The target is a protein from Nakamurella panacisegetis annotated as "TLP18.3, Psb32 and MOLO-1 founding protein of phosphatase", and the sequence used may be one domain of it. The binding site combines strands, helices and loops, with hydrophobic side chains lying near acidic ones. The binder is a 124-residue nanobody, numbered sequentially along the chain rather than by an antibody scheme. All structures and outcomes here are computed, not measured.

Target sequence: MSGPAHGSEKAGPAEVVHKLACSAGRVDNPPAPIASGATLPDMHPPNASQAMEIPLRTGAELLERVSSLVGRAITARQVWVMFLDRQRRQMPVLIPIGDTPPRPRADMIGGLMNMISRVLDQQAPGGSAVLALERWGPSRATRSDQVWTDALIDGAERAGVELAGLFLVTSDDIRSALGSELS

Starting design: QVQLQQSGGGLVQAGGSLRLSCAASGRTLSIITFGWFRQAPGKEREFVGGILWSSGSTTYADSVRGRFTISRDDAKATVYLQMNSLKPEDTAVYYCATRIIVLSGGLQSGEIIWGQGTQVTVSS

At the start, CDR3 lies across target Leu69, Ile74 and Trp80, and CDR2 meets target Pro31 and Pro96. Framework residues, including Phe37 and Phe47, cover target Trp136.

## Variant 1: positions 52, 102 and 112

The first variant is p.Leu52Met/p.Val102Trp/p.Ile112Val. In CDR2, Leu52 rests on target Pro31 and Pro96. In CDR3, Val102 has no steady partner, while Ile112 touches target Gly71, Arg72 and Ile74.

A far weaker binder is expected. The nanobody can no longer be placed reliably, and the three mutations cannot be judged separately.

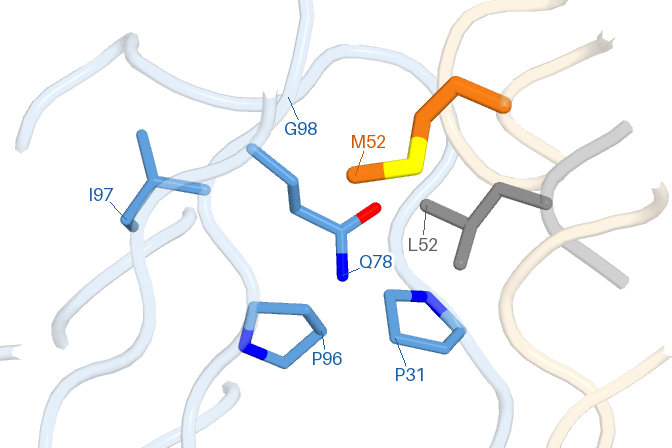
The p.Leu52Met site near target Pro31 and Pro96, with the old side chain gray, the new one orange and target residues blue. Only one of the repeated predictions is pictured each time, with dashes for its possible hydrogen bonds; some don't hold up in repeat predictions, and the text doesn't count them.

## Variant 2: position 109

The mutation p.Ser109Ile replaces a CDR3 serine that only grazes target Ser68 and Leu69.

The modelled interface deteriorates sharply. Isoleucine reaches target Ala48 and Leu69, and binder Leu107 gains target Met52, but the nanobody moves. Its Arg99, Ile101 and Gln108 lose contacts with target Val70, Trp80 and Arg65, respectively. The extra bulk probably disturbs more than it adds.

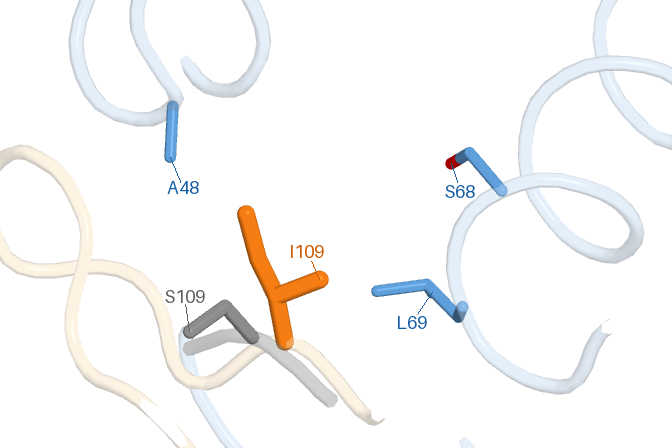
The p.Ser109Ile site with target Ala48, Ser68 and Leu69, the old binder overlaid on the new pose.

## Variant 3: position 54

In CDR2, Ser54 sits against target Pro31, and p.Ser54Asp gives it a negative charge.

This is expected to hurt. The pose changes and aspartate forms a salt bridge with target Lys19, which apparently does not compensate for the rearrangement.

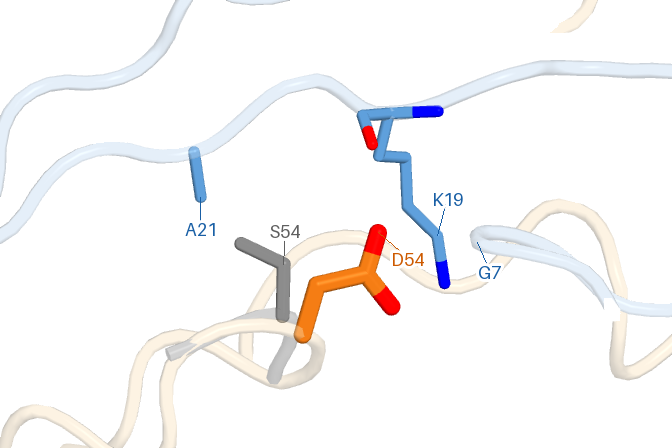
The p.Ser54Asp site with target Lys19 and Ala21, the old binder overlaid on the new pose.

## Variant 4: positions 29, 54 and 110

The starting design next receives p.Leu29Ser/p.Ser54Asp/p.Gly110Ala. Leu29 in CDR1 has no consistent contact, Ser54 touches target Pro31, and Gly110 in CDR3 shares a backbone hydrogen bond with target Ser68.

The combination is predicted to stabilize the complex, and all three mutations are carried forward. In a shifted pose, Ala110 bonds to the backbone of target Leu69 and packs against target Trp80. Asp54 lies by target Asp28, and Ser29 remains free. Binder Leu52 gains target Gly98 and Asp99, and binder Ser55 hydrogen-bonds to that aspartate, although contacts with target Val70, Thr75 and Leu94 are lost.

Alanine's methyl group may seat CDR3 better, but no variant isolates it. Since p.Ser54Asp is unfavorable alone, its effect seems to depend on context.

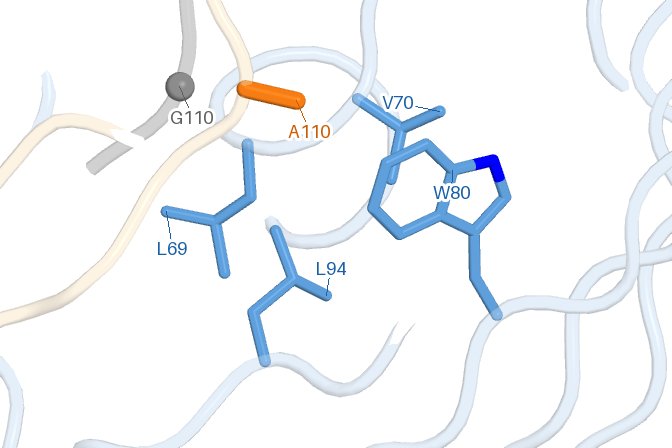
The p.Gly110Ala site with target Leu69 and Trp80, the old binder overlaid on the new pose.

## Variant 5: positions 57, 101 and 103

This variant is p.Ser57Pro/p.Ile101Phe/p.Leu103Ile. Ser57 in CDR2 hydrogen-bonds to target Asp99. In CDR3, Ile101 leans on target Trp80, and Leu103 on target Pro33 and Ile34.

The result is expected to be a weaker binder than the best design so far. Phe101 trades the tryptophan for target Pro31, Pro33 and Leu94, and both new CDR3 residues make backbone bonds to target Ile34. Proline has no hydroxyl to offer target Asp99, and the bond from binder Ser55 disappears too. Those losses may outweigh the gains, though no single mutation can be blamed.

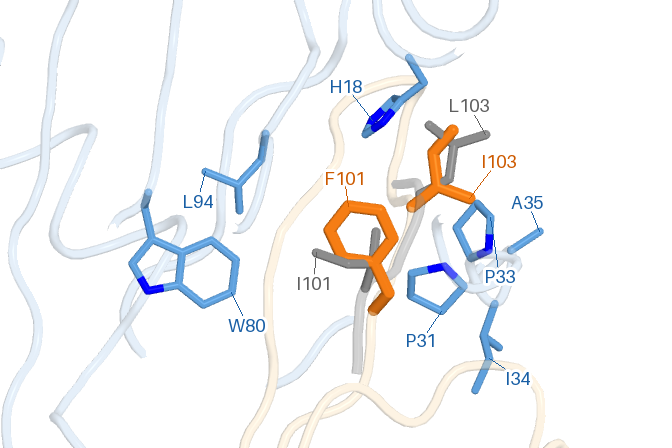
The p.Ile101Phe/p.Leu103Ile sites with target Pro31, Pro33, Ile34, Trp80 and Leu94.

## Variant 6: position 55

With p.Ser55Glu, a carboxylate replaces a CDR2 serine that hydrogen-bonds to target Asp99.

The change is predicted to destabilize the complex severely. Glutamate sits close to target Asp28 and Asp99, so repulsion likely takes the place of a favorable bond. Binder Arg99 also loses its bond to the backbone of target Val70.

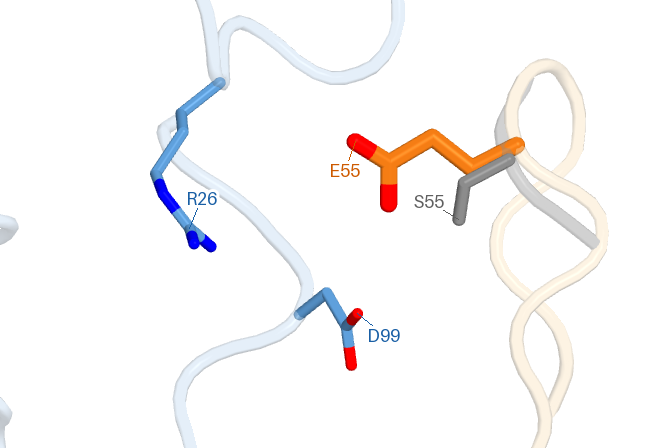
The p.Ser55Glu site with target Arg26 and Asp99.

## Variant 7: position 99

Binder Arg99, in CDR3, forms a salt bridge with target Glu134, hydrogen-bonds to the backbone of target Val70 and Arg72, and lies against target Ile74 and Trp80. Here it undergoes p.Arg99Tyr.

The mutation is expected to hurt badly, and no dependable pose emerges. Tyrosine offers packing surface, but it lacks the positive charge and multiple hydrogen-bond donors that this spot appears to need.

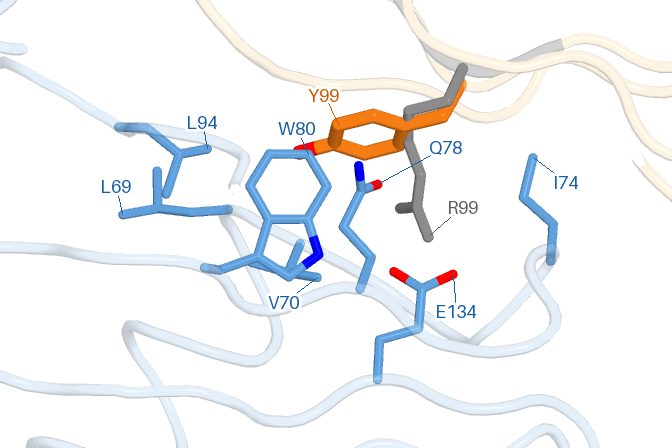
The p.Arg99Tyr site with target Val70, Ile74, Trp80 and Glu134, the variant overlaid on the earlier pose.

## Variant 8: positions 54, 55 and 103

Before p.Asp54Asn/p.Ser55Ala/p.Leu103Arg, binder Asp54 touches target Asp28, Ser55 bonds to target Asp99, and Leu103 covers target Pro33 and Ile34.

The modelled interface deteriorates. With the pose altered, Asn54 merely brushes the target loop from Arg26 to Asn29, and Ala55 meets target Asp99 without a hydrogen bond. Arg103 keeps target Ile34 and bonds to the backbone of target Pro33. Looser CDR2 contacts are a plausible cause, but the three effects are entangled.

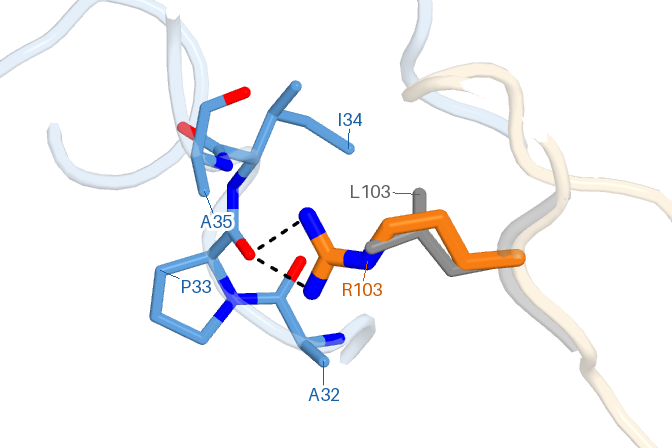
The p.Leu103Arg site with target Pro33 and Ile34.

## Variant 9: position 108

The mutation p.Gln108Val shortens a CDR3 residue that pairs backbone to backbone with target Pro92, touches target Val93 and hydrogen-bonds to the backbone of target Leu94.

This variant is expected to be a much weaker binder, and its placement is uncertain. Valine has neither glutamine's reach nor its amide, so it probably cannot hold the edge of the target strand.

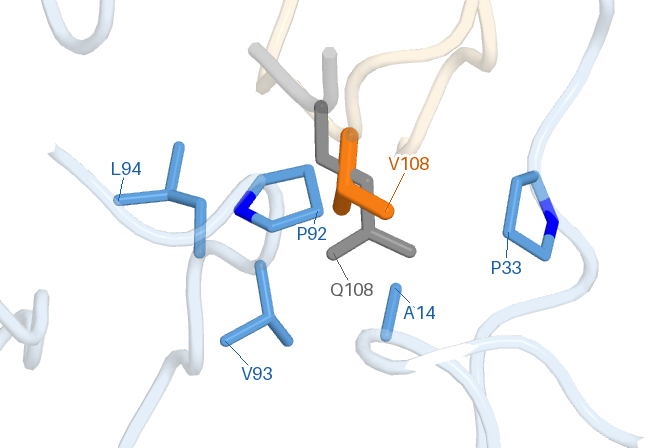
The p.Gln108Val site with target Pro92, Val93 and Leu94, the variant overlaid on the earlier pose.

## Variant 10: position 35

At the end of CDR1, Gly35 makes only glancing contact with target Ile74. It is replaced in p.Gly35Arg.

A large destabilization of the complex is predicted, with no trustworthy pose. There may be no room for a long, charged side chain here, either against the target or within the nanobody.

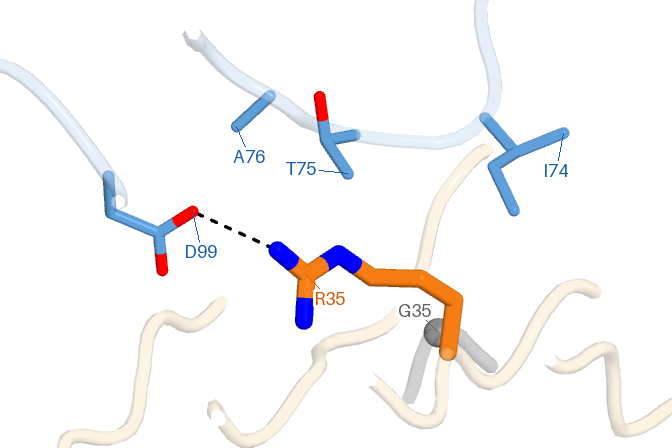
The p.Gly35Arg site with target Ile74, Thr75 and Ala76.

## Variant 11: position 54

Binder Asp54 lies against target Asp28, and p.Asp54Glu lengthens it by one methylene group.

The modelled interface improves, making this the best design so far. The pose adjusts and Glu54 packs on target Asn29. Its longer side chain may keep contact with the loop while letting the charge move away from target Asp28.

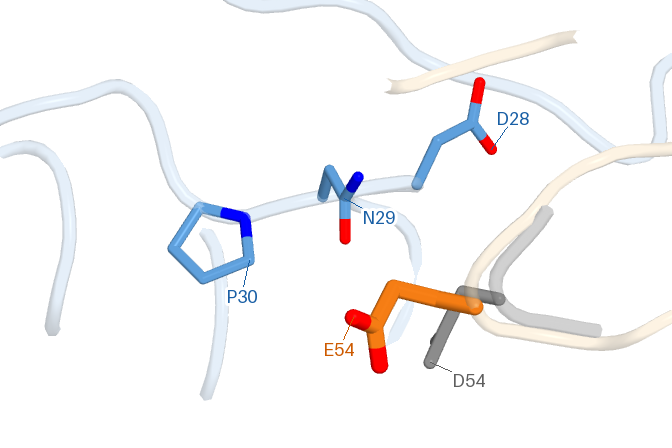
The p.Asp54Glu site with target Asp28, Asn29 and Pro30.

## Variant 12: position 105

In p.Gly105Met, a flexible hydrophobic side chain is added to a CDR3 glycine that skims target Ala48 and Ser49.

Predicted binding is essentially unchanged, and glycine stays. Methionine only grazes target Ala51, while binder Gln108 gains packing on target Leu94. The added side chain seems to find little surface to bury.

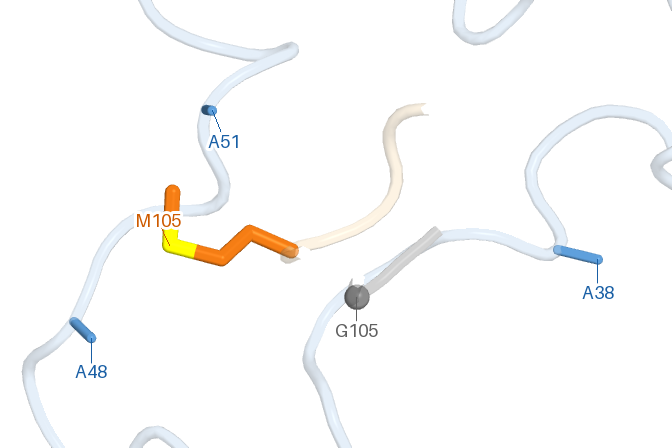
The p.Gly105Met site with target Ala38, Ala48 and Ala51.

## Variant 13: position 99

The mutation p.Arg99Tyr now goes into the design carrying Glu54. The arginine still engages target Val70, Arg72, Ile74, Trp80 and Glu134.

Once more, a far weaker binder is expected, and the model finds no reliable placement. The same result in two backgrounds supports the inference that this arginine anchors CDR3.

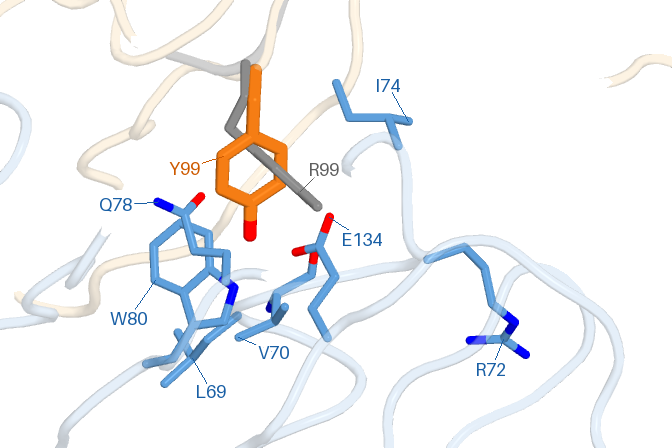
The p.Arg99Tyr site with target Val70, Arg72, Trp80 and Glu134, the variant overlaid on the earlier pose.

## Variant 14: position 54

An aromatic ring replaces the glutamate touching target Asn29 in p.Glu54Tyr.

The swap is expected to hurt. Tyrosine touches both Asn29 and Pro30 of the target, and the nanobody shifts. These contacts do not explain the decline, though a rigid ring may adapt less well to this loop.

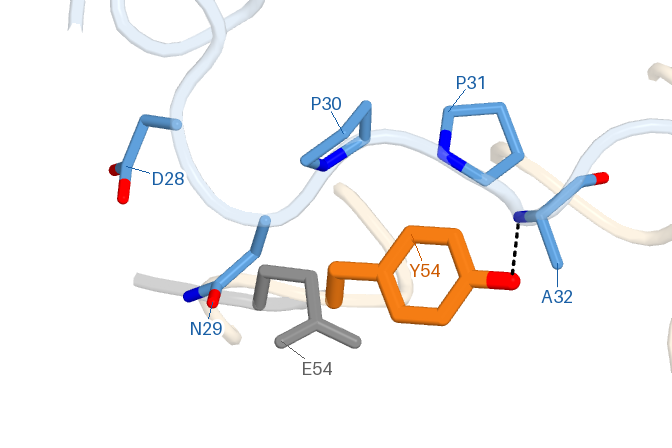
The p.Glu54Tyr site with target Asp28, Asn29 and Pro30.

## Variant 15: position 52

Binder Leu52 now packs against target Asp28, Gly98 and Asp99, and p.Leu52Tyr makes it aromatic.

This variant is expected to be a stronger binder, and the mutation is kept. Tyrosine retains target Gly98 and Asp99 and adds a hydrogen bond to the backbone of target Arg77. Binder Ile32 picks up target Asp28. A ring tipped with a hydroxyl probably suits this polar patch better than leucine does.

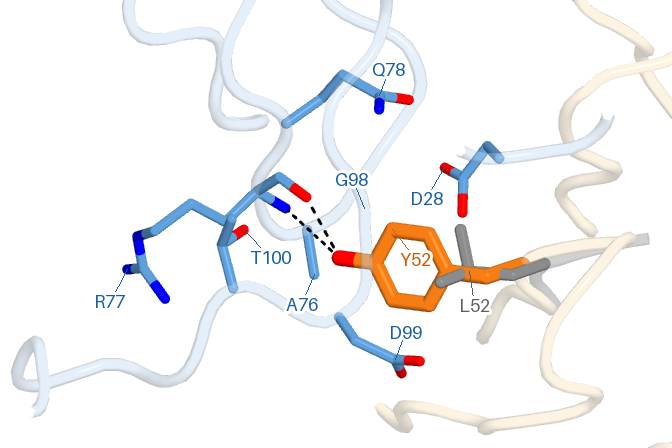
The p.Leu52Tyr site with target Arg77, Gly98 and Asp99.

## Variant 16: position 57

The mutation p.Ser57Thr adds a methyl group to a CDR2 serine that hydrogen-bonds to target Asp99.

The modelled interface holds about level, so serine is retained. Threonine makes the same bond, and binder Phe47 regains target Thr75. The shared hydroxyl is probably what matters.

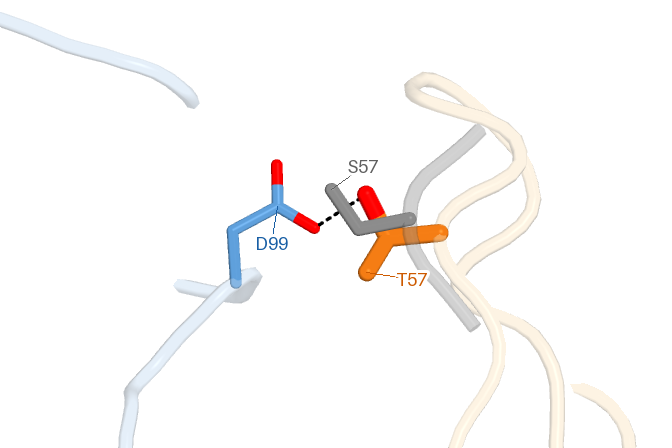
The p.Ser57Thr site with target Asp99.

## What the predictions favor

The best design overall is variant 15, which differs from the start by p.Leu29Ser/p.Leu52Tyr/p.Ser54Glu/p.Gly110Ala. It is expected to be a far stronger binder than the starting design, and its interface is modelled with confidence.

Final design: QVQLQQSGGGLVQAGGSLRLSCAASGRTSSIITFGWFRQAPGKEREFVGGIYWESGSTTYADSVRGRFTISRDDAKATVYLQMNSLKPEDTAVYYCATRIIVLSGGLQSAEIIWGQGTQVTVSS

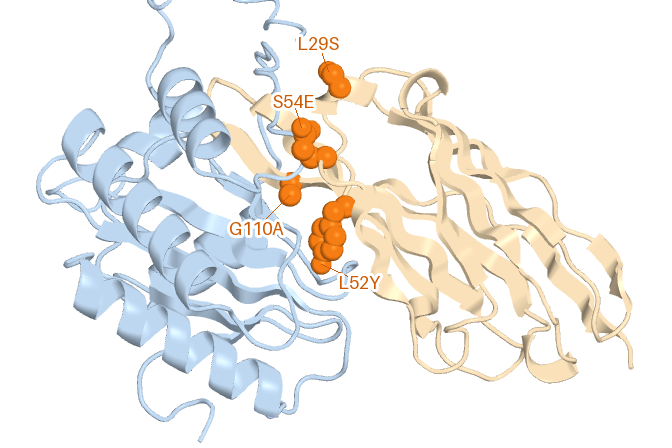
The whole final complex, with the target pale blue, the binder pale orange and side chains that differ from the start as orange spheres.

In CDR3, the predictions favor arginine at binder position 99, facing target Glu134 and the nearby backbone, and glutamine at 108, bonding along target Pro92 to Leu94. Hydrophobic binder residues Ile32, Ile101 and Ala110 surround target Trp80, although their individual contributions are untested. Framework Phe37 and Phe47, never varied, cover target Trp136.

In CDR2, the predictions favor tyrosine at 52, which combines packing with a bond to target Arg77, and glutamate over aspartate or tyrosine at 54. Small hydroxyl side chains at 55 and 57 suit target Asp99, with serine and threonine about equal at 57.

They argue against a negative charge at binder position 55, an aromatic replacement for Arg99, and the loss of the amide at 108. Positions 35 and 109 appear best kept small, while extra bulk at 105 brings no predicted benefit. New contacts that come with a displaced pose deserve caution, since they can cost existing ones.